Side-chain replacements in an antibody Fv directed at HPr

The target is a bacterial phosphocarrier protein of the HPr family. Its site combines a largely hydrophobic helical surface with a neighbouring strand and loops, and is bordered by lysines.

Target sequence: MKEFKYVITDAEGIHARPAGELVKAAKEFSSKITITKDGKSGDCKKIFGVMALAVKCGNEVTITVEGEDEEAAAAKIEEFMKSNM

Starting Fv sequence: VH: EVQLVQSGAEVKKPGASVKVSCKASGYTYDAYLAHWVRQAPGQGLEWIGGILVSIGLIKYRQKFQGRVTMTADTSTSTVYMELSSLRSEDTAVYYCAREDFVILPGDSDELSEVWGQGTLVTVSS VL: DVQVTQSPSSLSASVGDRVTITCRSSQSTKDLSGLITLSWYLHKPGKAPQLLIYEASNRASGVPDRFSGSGSGTDFTLTISSLQPEDFATYYCMQRVFLRSTFGQGTKVEIK

This is the structural model for those sequences.
């Protein structure tokens, strides 16, 4: 299992466009990828699993990755978030 | 497990409005998609609209735009659909459905979708 | 708007038969993630619709493994490998793009 935290810097938080791109990136991997905010979790492979958390600028999220390709997935998702969120 | 209970049958005249409620029971979370589907006599299922409650994102089928309003009251775990300017062709059974997206650590991440029992709305002059 | 057409509109079959229902979308429409969401539902008179298959091929919780879905692009299939007496129902496909959903017209399955 791999886990990292990230503080959202996008002024509009995780809105529909970046949520959709995150889901697209997450679906490249077989690992289970979970985003957590304040004890509530969503599936990063479902756009509404991400959007329903209502993540805003300045909120910290935890990404949990578990599976065969977890190292590659965690690295890719962390780089994606740093570059786009 | 969530169960959805809808308000009772309604009889309306053309031009009136109807507001159908859909209350969730059991353990619930605020992060869900609710949507409304109807079936008129002899017809198939027809999607009316949906709301992602936690962020207030709402979409309606184009033919209902301007006549339908969907709202949610998270304090009572209830979603509402109001349809105005009723016509006889709006006679149908109206269903609510709910899809939850919040996952606690250790829980299954399989899709969970629950439907209400349906509400008959009859529009007659 | 997306149009969704099912075939056939009705069929009769015996217990144990393999049943195939097709669903065709007027266009391949993707949500903001680039994914198309296609689901299959079972609907019996006097009951609420029941989700069988989501994302084209994933069985919903509690759905027997005799139900399977396949397809991509604009063409999708629901298969019941061995029809059971409780499978008498009308079946609907539904395409969802983001929040917007479109049902097919339905396929009534009658058991002889």
């Amino acid at each position: 299992m791999k886990e990292f935290k990230y503080v959202i810097t996008d002024a509009e938080g995780i809105h529909a466009r970046p949520a959709g791109e995150l889901v697209k990136a997450a679906k490249e991997f077989s690992s289970k990828i979970t985003i957590t905010k304040d004890g509530k979790s969503g599936d990063c492979k479902k756009i509404f699993g991400v959007m329903a958390l209502a993540v805003k600028c300045g909120n910290e999220v935890t990404i949990t990755v578990e599976g065969e390709d977890e190292e590659a997935a965690a690295a890719k998702i962390e780089e994606f978030m740093k570059s786009n969120m | 497990e969530v169960q959805l209970v809808q308000s009772g049958a309604e009889v309306k005249k053309p031009g009136a409005s109807v507001k159908v409620s859909c209350k969730a029971s059991g353990y619930t979370y605020d992060a869900y998609l609710a949507h409304w589907v109807r079936q008129a006599p002899g017809q198939g299922l027809e999607w009316i609209g949906g709301i992602l409650v936690s962020i207030g994102l709402i979409k309606y089928r184009q033919k209902f735009q301007g006549r339908v309003t969907m709202t949610a009251d998270t304090s009572t775990s209830t979603v509402y659909m109001e349809l105005s300017s009723l016509r006889s062709e709006d006679t149908a059974v109206y269903y609510c459905a709910r899809e939850d997206f919040v996952i606690l650590p250790g829980d299954s991440d399989e899709l969970s979708e629950v439907w209400g029992q349906g509400t008959l709305v009859t529009v007659s002059s | 708007d997306v149009q969704v057409t099912q075939s056939p509109s009705s069929l009769s079959a015996s217990v144990g038969d393999r049943v195939t229902i097709t669903c065709r979308s007027s266009q391949s429409t993707k949500d903001l993630s680039g994914l198309i969401t296609l689901s299959w539902y079972l609907h019996k008179p006097g009951k609420a619709p029941q989700l069988l298959i989501y994302e084209a091929s994933n069985r919903a919780s509690g759905v027997p493994d005799r139900f399977s879905g396949s397809g991509s692009g604009t063409d999708f299939t629901l298969t019941i490998s061995s029809l059971q007496p409780e499978d008498f129902a009308t079946y609907y496909c539904m395409q969802r793009v983001f929040l917007r959903s479109t049902f097919g017209q339905g396929t009534k399955v009658e058991i002889k």

Binder residues are marked HC (heavy chain) or LC (light chain) and numbered sequentially along each chain, not by an antibody scheme. At the start, target Phe48 is surrounded by HC Leu33, Leu52 and Phe101 and LC Phe98 and Leu99, while CDR-L1 lies along the target helix that runs through Ala16 and Lys27. All structures and binding effects described here come from computation, not experiment. Each candidate is made from, and compared with, the best variant so far, called the working design.

1. The first candidate changes LC Phe98 to Arg in CDR-L3, removing a ring that rests against target Phe48 and Met51. It is predicted to bind worse. The arginine finds no stable contact, probably because a charged group suits this nonpolar patch poorly.

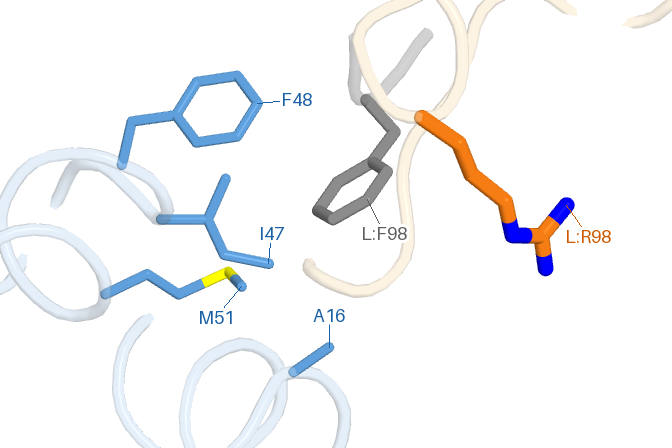
LC Phe98 to Arg near target Ile47, Phe48 and Met51, with the old side chain gray, the new one orange and target residues blue. In every panel, a dashed line is a polar contact in that particular model; a bond that most other predictions lack is treated as absent in the text.

2. Two replacements come together: HC Asp109 to Glu, at a CDR-H3 position without steady contact, and LC Ser33 to His, where CDR-L1 meets target Gly20 and Val23. Predicted affinity is essentially unchanged, and neither is kept. The glutamate forms a salt bridge with target Lys32, while the histidine only grazes Val23, so the effects may cancel.

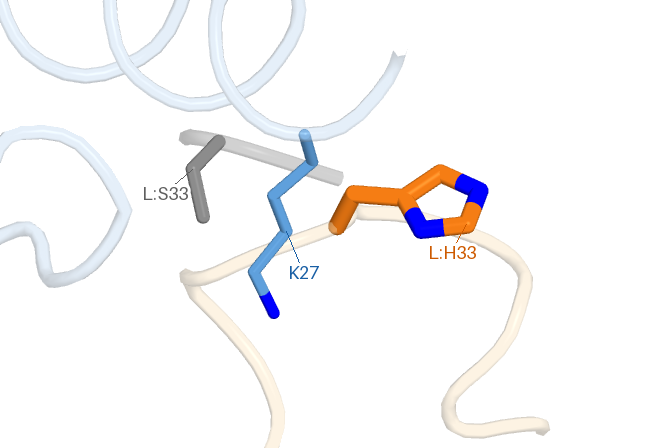
LC Ser33 to His near target Lys27, with the old binder superposed on the new pose.

3. In CDR-H3, HC Phe101 to Met accompanies HC Ile103 to Val. The phenylalanine touches target Phe48, Gly49 and Ala52, and the isoleucine shares a backbone hydrogen bond with target Ser41. The candidate performs about equally in silico, so the starting design stays. These contacts all persist, plausibly because flexible methionine can follow the same surface and the hydrogen bond needs no particular side chain.

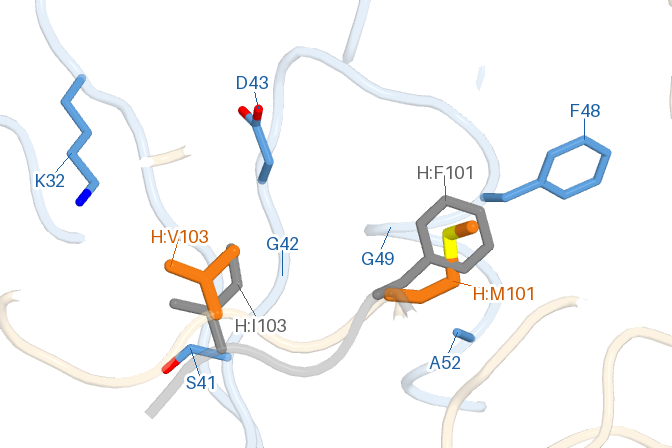
HC Phe101 to Met and HC Ile103 to Val, with target Ser41, Phe48, Gly49 and Ala52.

4. LC Lys30 to Glu reverses the charge of a CDR-L1 residue that has no persistent target contact. The result is a predicted gain, and this becomes the working design. The glutamate makes no steady contact either, although HC Leu52 now reaches target Ala52. Direct contacts offer little explanation; reduced repulsion from the lysine-rich site is one possibility.

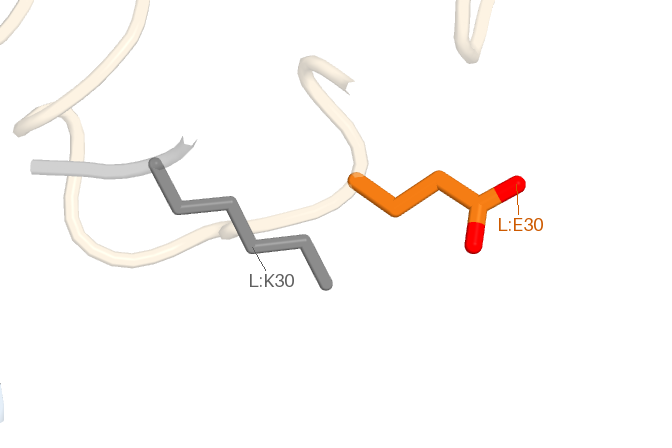
LC Lys30 to Glu, with the old binder superposed on the new pose and no target residue near enough to draw.

5. HC Asp107 to Gln is paired with LC Gly34 to Trp. The CDR-H3 aspartate has no regular partner, and the CDR-L1 glycine only brushes target Ile47. This candidate outperforms the working design in silico, and both replacements are carried forward. The tryptophan lies across target Gly20, Val23, Lys24 and Lys27, while the glutamine remains unengaged. Elsewhere, HC Tyr29 meets target Lys40, and HC Ile103 and LC Leu35 lose some packing. Covering the helix with a broad ring is the likelier cause, though the pair does not separate the two effects.

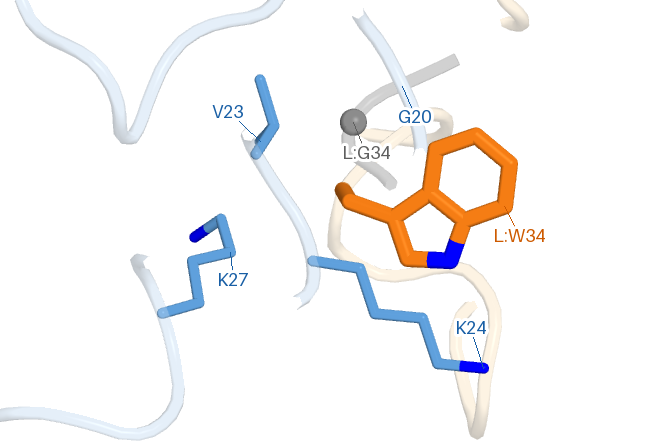
LC Gly34 to Trp beside target Gly20, Val23, Lys24 and Lys27.

6. HC Phe101 to Leu exchanges the ring lying against target Phe48 for a branched aliphatic group. Predicted affinity is lower. Leucine still touches Phe48 and adds target Ala52, but HC Leu52 loses target Met51. Shape therefore seems to matter here as well as hydrophobicity.

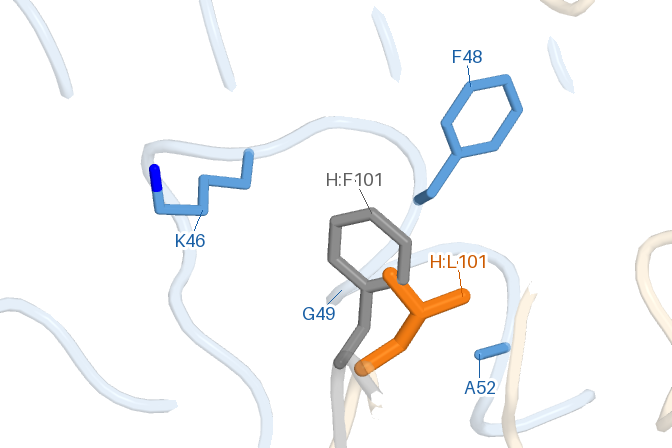
HC Phe101 to Leu among target Lys46, Phe48, Gly49 and Ala52.

7. The next candidate combines HC Val102 to Thr with LC Phe98 to Ile. The CDR-H3 valine contacts target Lys40, Ala52 and Leu53, and the phenylalanine covers target Ile47, Phe48 and Met51. A large predicted loss follows. Threonine only skims target Lys40 and Ser41, and isoleucine retains Phe48 alone. Thinning two hydrophobic contacts at once probably outweighs a new salt bridge between HC Asp30 and target Lys40.

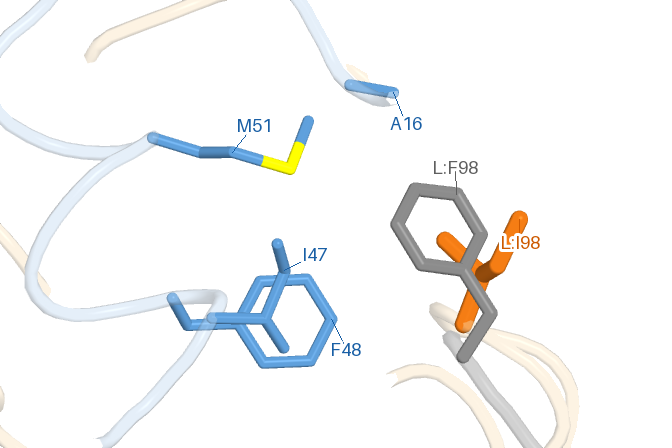
LC Phe98 to Ile with target Ala16, Ile47, Phe48 and Met51.

8. HC Ala31 to Asp in CDR-H1 and HC Ser54 to Leu in CDR-H2 alter two neighbours of target Ala52: the alanine sits against it, and the serine hydrogen-bonds to its backbone. The pair is expected to hurt binding severely. Aspartate keeps the Ala52 contact and forms a salt bridge with target Lys40, but the new leucine has no lasting contact, and HC Leu52 parts from target Met51 and Ala52. The missing hydroxyl, the larger residue at HC 31, or both could be responsible.

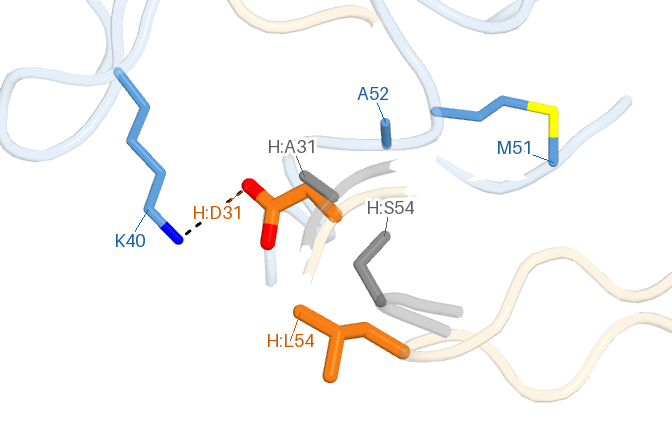
HC Ala31 to Asp and HC Ser54 to Leu near target Lys40, Met51 and Ala52.

9. HC Asp109 to Gly is tested with LC Trp34 to Tyr. In the working design, the aspartate forms a salt bridge with target Lys32, and the tryptophan spans target Gly20, Val23, Lys24 and Lys27. Predicted binding holds about level, and neither replacement is adopted. The salt bridge disappears, while tyrosine keeps all of those helix contacts except Lys27. This suggests that the bridge is dispensable and that another aromatic ring can serve.

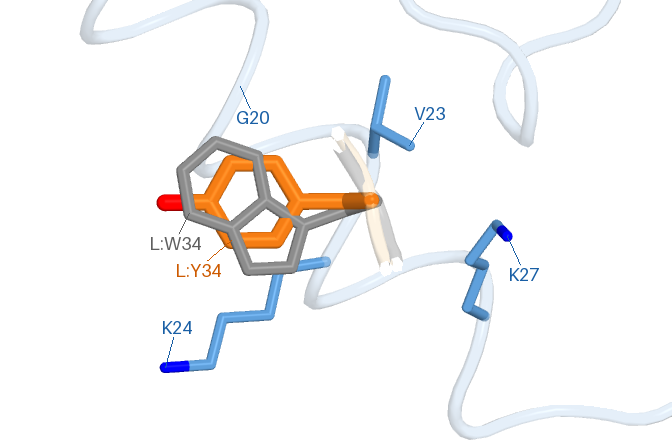
LC Trp34 to Tyr alongside target Gly20, Val23, Lys24 and Lys27.

10. LC Trp34 to Leu places a smaller, nonaromatic side chain at the same stretch of helix. The candidate underperforms in silico. Leucine reaches only target Lys24, and presumably lacks the flat face needed to cover the surface around Gly20 and Val23.

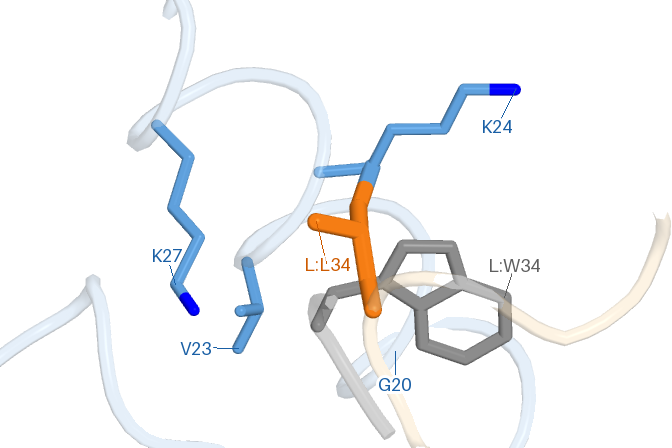
LC Trp34 to Leu with target Gly20, Val23, Lys24 and Lys27.

11. HC Phe101 to Ile substitutes a beta-branched residue for the ring next to target Phe48. It is predicted to bind worse. Isoleucine touches target Phe48 and Ala52, but HC Ala31 loses Ala52 and HC Leu52 loses target Met51. As with leucine, branching may disturb neighbouring packing in a way that unbranched methionine avoids.

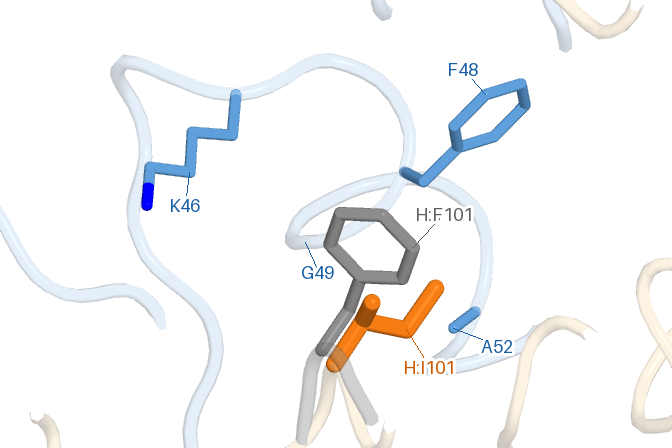
HC Phe101 to Ile among target Lys46, Phe48, Gly49 and Ala52.

12. HC Ala31 to Trp greatly enlarges a residue that abuts target Ala52. The outcome is a predicted loss. Tryptophan retains Ala52 and adds target Lys40, so the contacts do not account for the result. Its bulk may be awkward to accommodate.

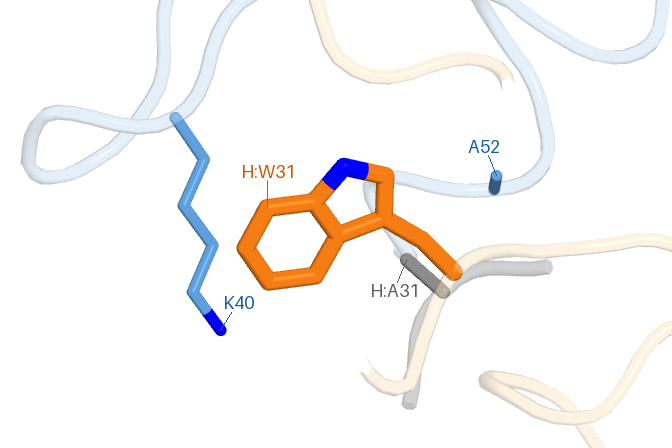
HC Ala31 to Trp beside target Lys40 and Ala52.

13. HC Tyr29 to Glu alters a CDR-H1 residue that both leans on target Lys40 and hydrogen-bonds to it. Predicted affinity scarcely moves, and tyrosine is retained. Glutamate stays against the lysine and forms a salt bridge, apparently trading one polar interaction for another of similar worth.

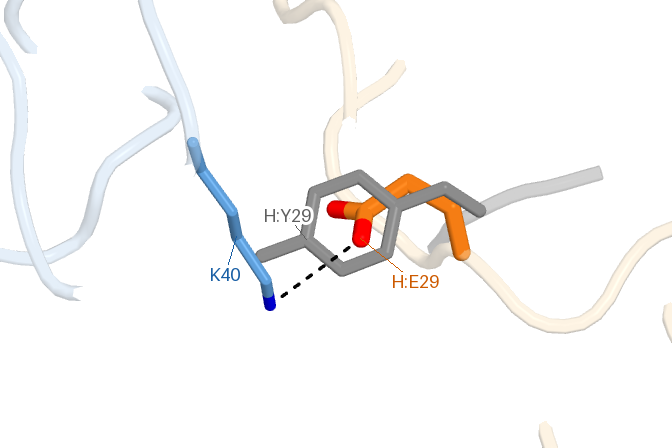
HC Tyr29 to Glu next to target Lys40.

14. LC Phe98 to Ile is now made alone, removing the ring from target Ile47, Phe48 and Met51. The replacement is expected to hurt binding. Isoleucine keeps only a glancing contact with Phe48, which suggests that the patch needs the ring's reach. The larger predicted loss in candidate 7 implies that HC Val102 to Thr adds a cost there.

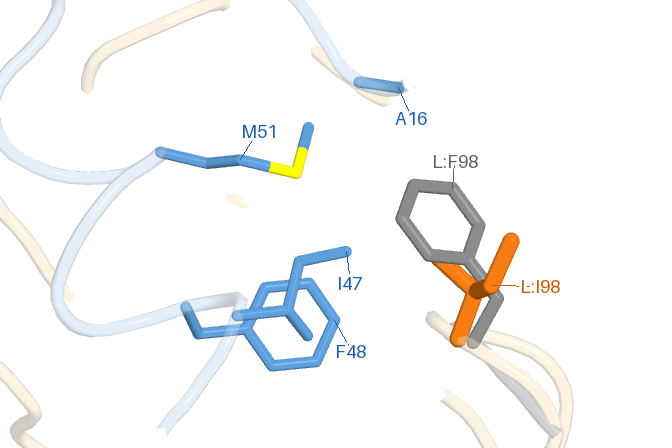
LC Phe98 to Ile near target Ala16, Ile47, Phe48 and Met51.

15. LC Trp34 to Lys puts a positive charge where the indole covers target Gly20, Val23, Lys24 and Lys27. This candidate underperforms the working design in silico. The new lysine has no settled contact, although LC Leu35 picks up target Val23 and Ile47. Loss of the ring and repulsion from the two target lysines are both plausible causes.

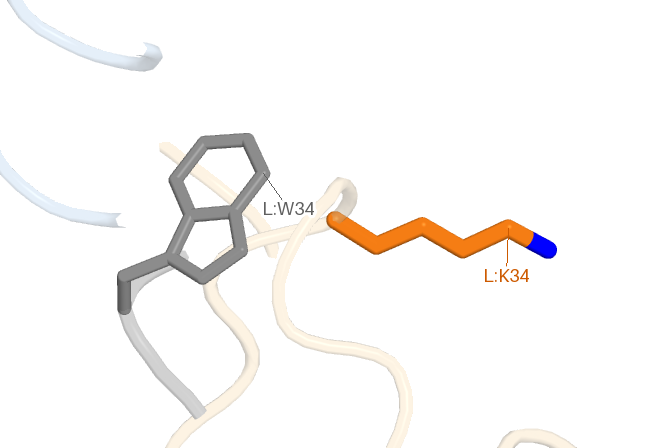
LC Trp34 to Lys, with the old binder superposed on the new pose and no target residue near enough to draw.

16. HC Ala31 to Gly removes the methyl group from the residue resting on target Ala52. Predicted affinity is higher, and the replacement is kept. Glycine makes only marginal contact with Ala52, so added packing at this position is not the explanation. Extra room or backbone freedom may let the surrounding loops settle, consistent with the predicted losses in both candidates that enlarge this residue.

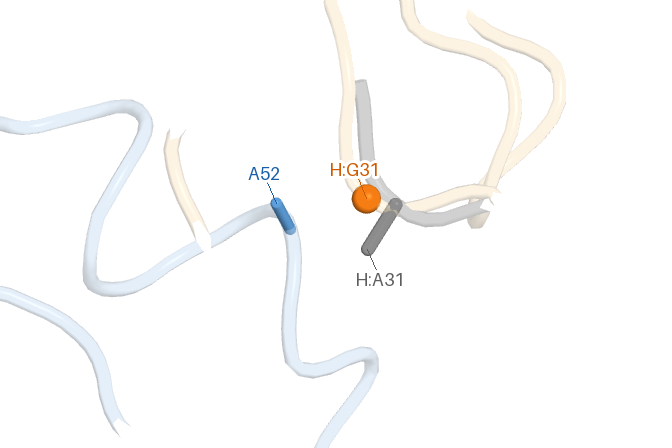
HC Ala31 to Gly beside target Ala52.

Candidate 16 is the best design overall, carrying HC Ala31 to Gly, HC Asp107 to Gln, LC Lys30 to Glu and LC Gly34 to Trp. It is predicted to bind far better than the start, and its interface is modelled with confidence.

Final Fv sequence: VH: EVQLVQSGAEVKKPGASVKVSCKASGYTYDGYLAHWVRQAPGQGLEWIGGILVSIGLIKYRQKFQGRVTMTADTSTSTVYMELSSLRSEDTAVYYCAREDFVILPGQSDELSEVWGQGTLVTVSS VL: DVQVTQSPSSLSASVGDRVTITCRSSQSTEDLSWLITLSWYLHKPGKAPQLLIYEASNRASGVPDRFSGSGSGTDFTLTISSLQPEDFATYYCMQRVFLRSTFGQGTKVEIK

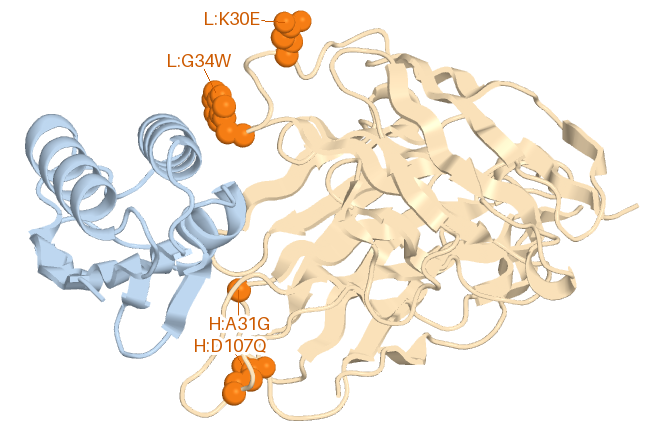
The final complex, with the target pale blue, the binder pale orange and side chains that differ from the start as orange spheres.

Against this target, the predictions favor aromatic rings at three positions. LC Phe98 covers target Ile47, Phe48 and Met51, HC Phe101 meets target Lys46, Phe48 and Gly49, and LC Trp34 lies along the target helix from Gly20 to Lys27. Tyrosine at LC 34 and methionine at HC 101 appear tolerable, although each is seen only alongside another replacement. The predictions also favor glycine at HC 31 and glutamate over lysine at LC 30. Less directly, they support nonpolar valine at HC 102 and the hydrogen-bonding serine at HC 54.

Around this core, the final model keeps the salt bridge from LC Glu55 to target Lys46 and the backbone bond from HC Ile103 to target Ser41, but no candidate that adds a salt bridge through a replaced side chain shows a predicted gain. The choices to avoid, on these predictions, are positive charge or a branched aliphatic residue at LC 34 and LC 98, leucine or isoleucine at HC 101, and bulk at HC 31.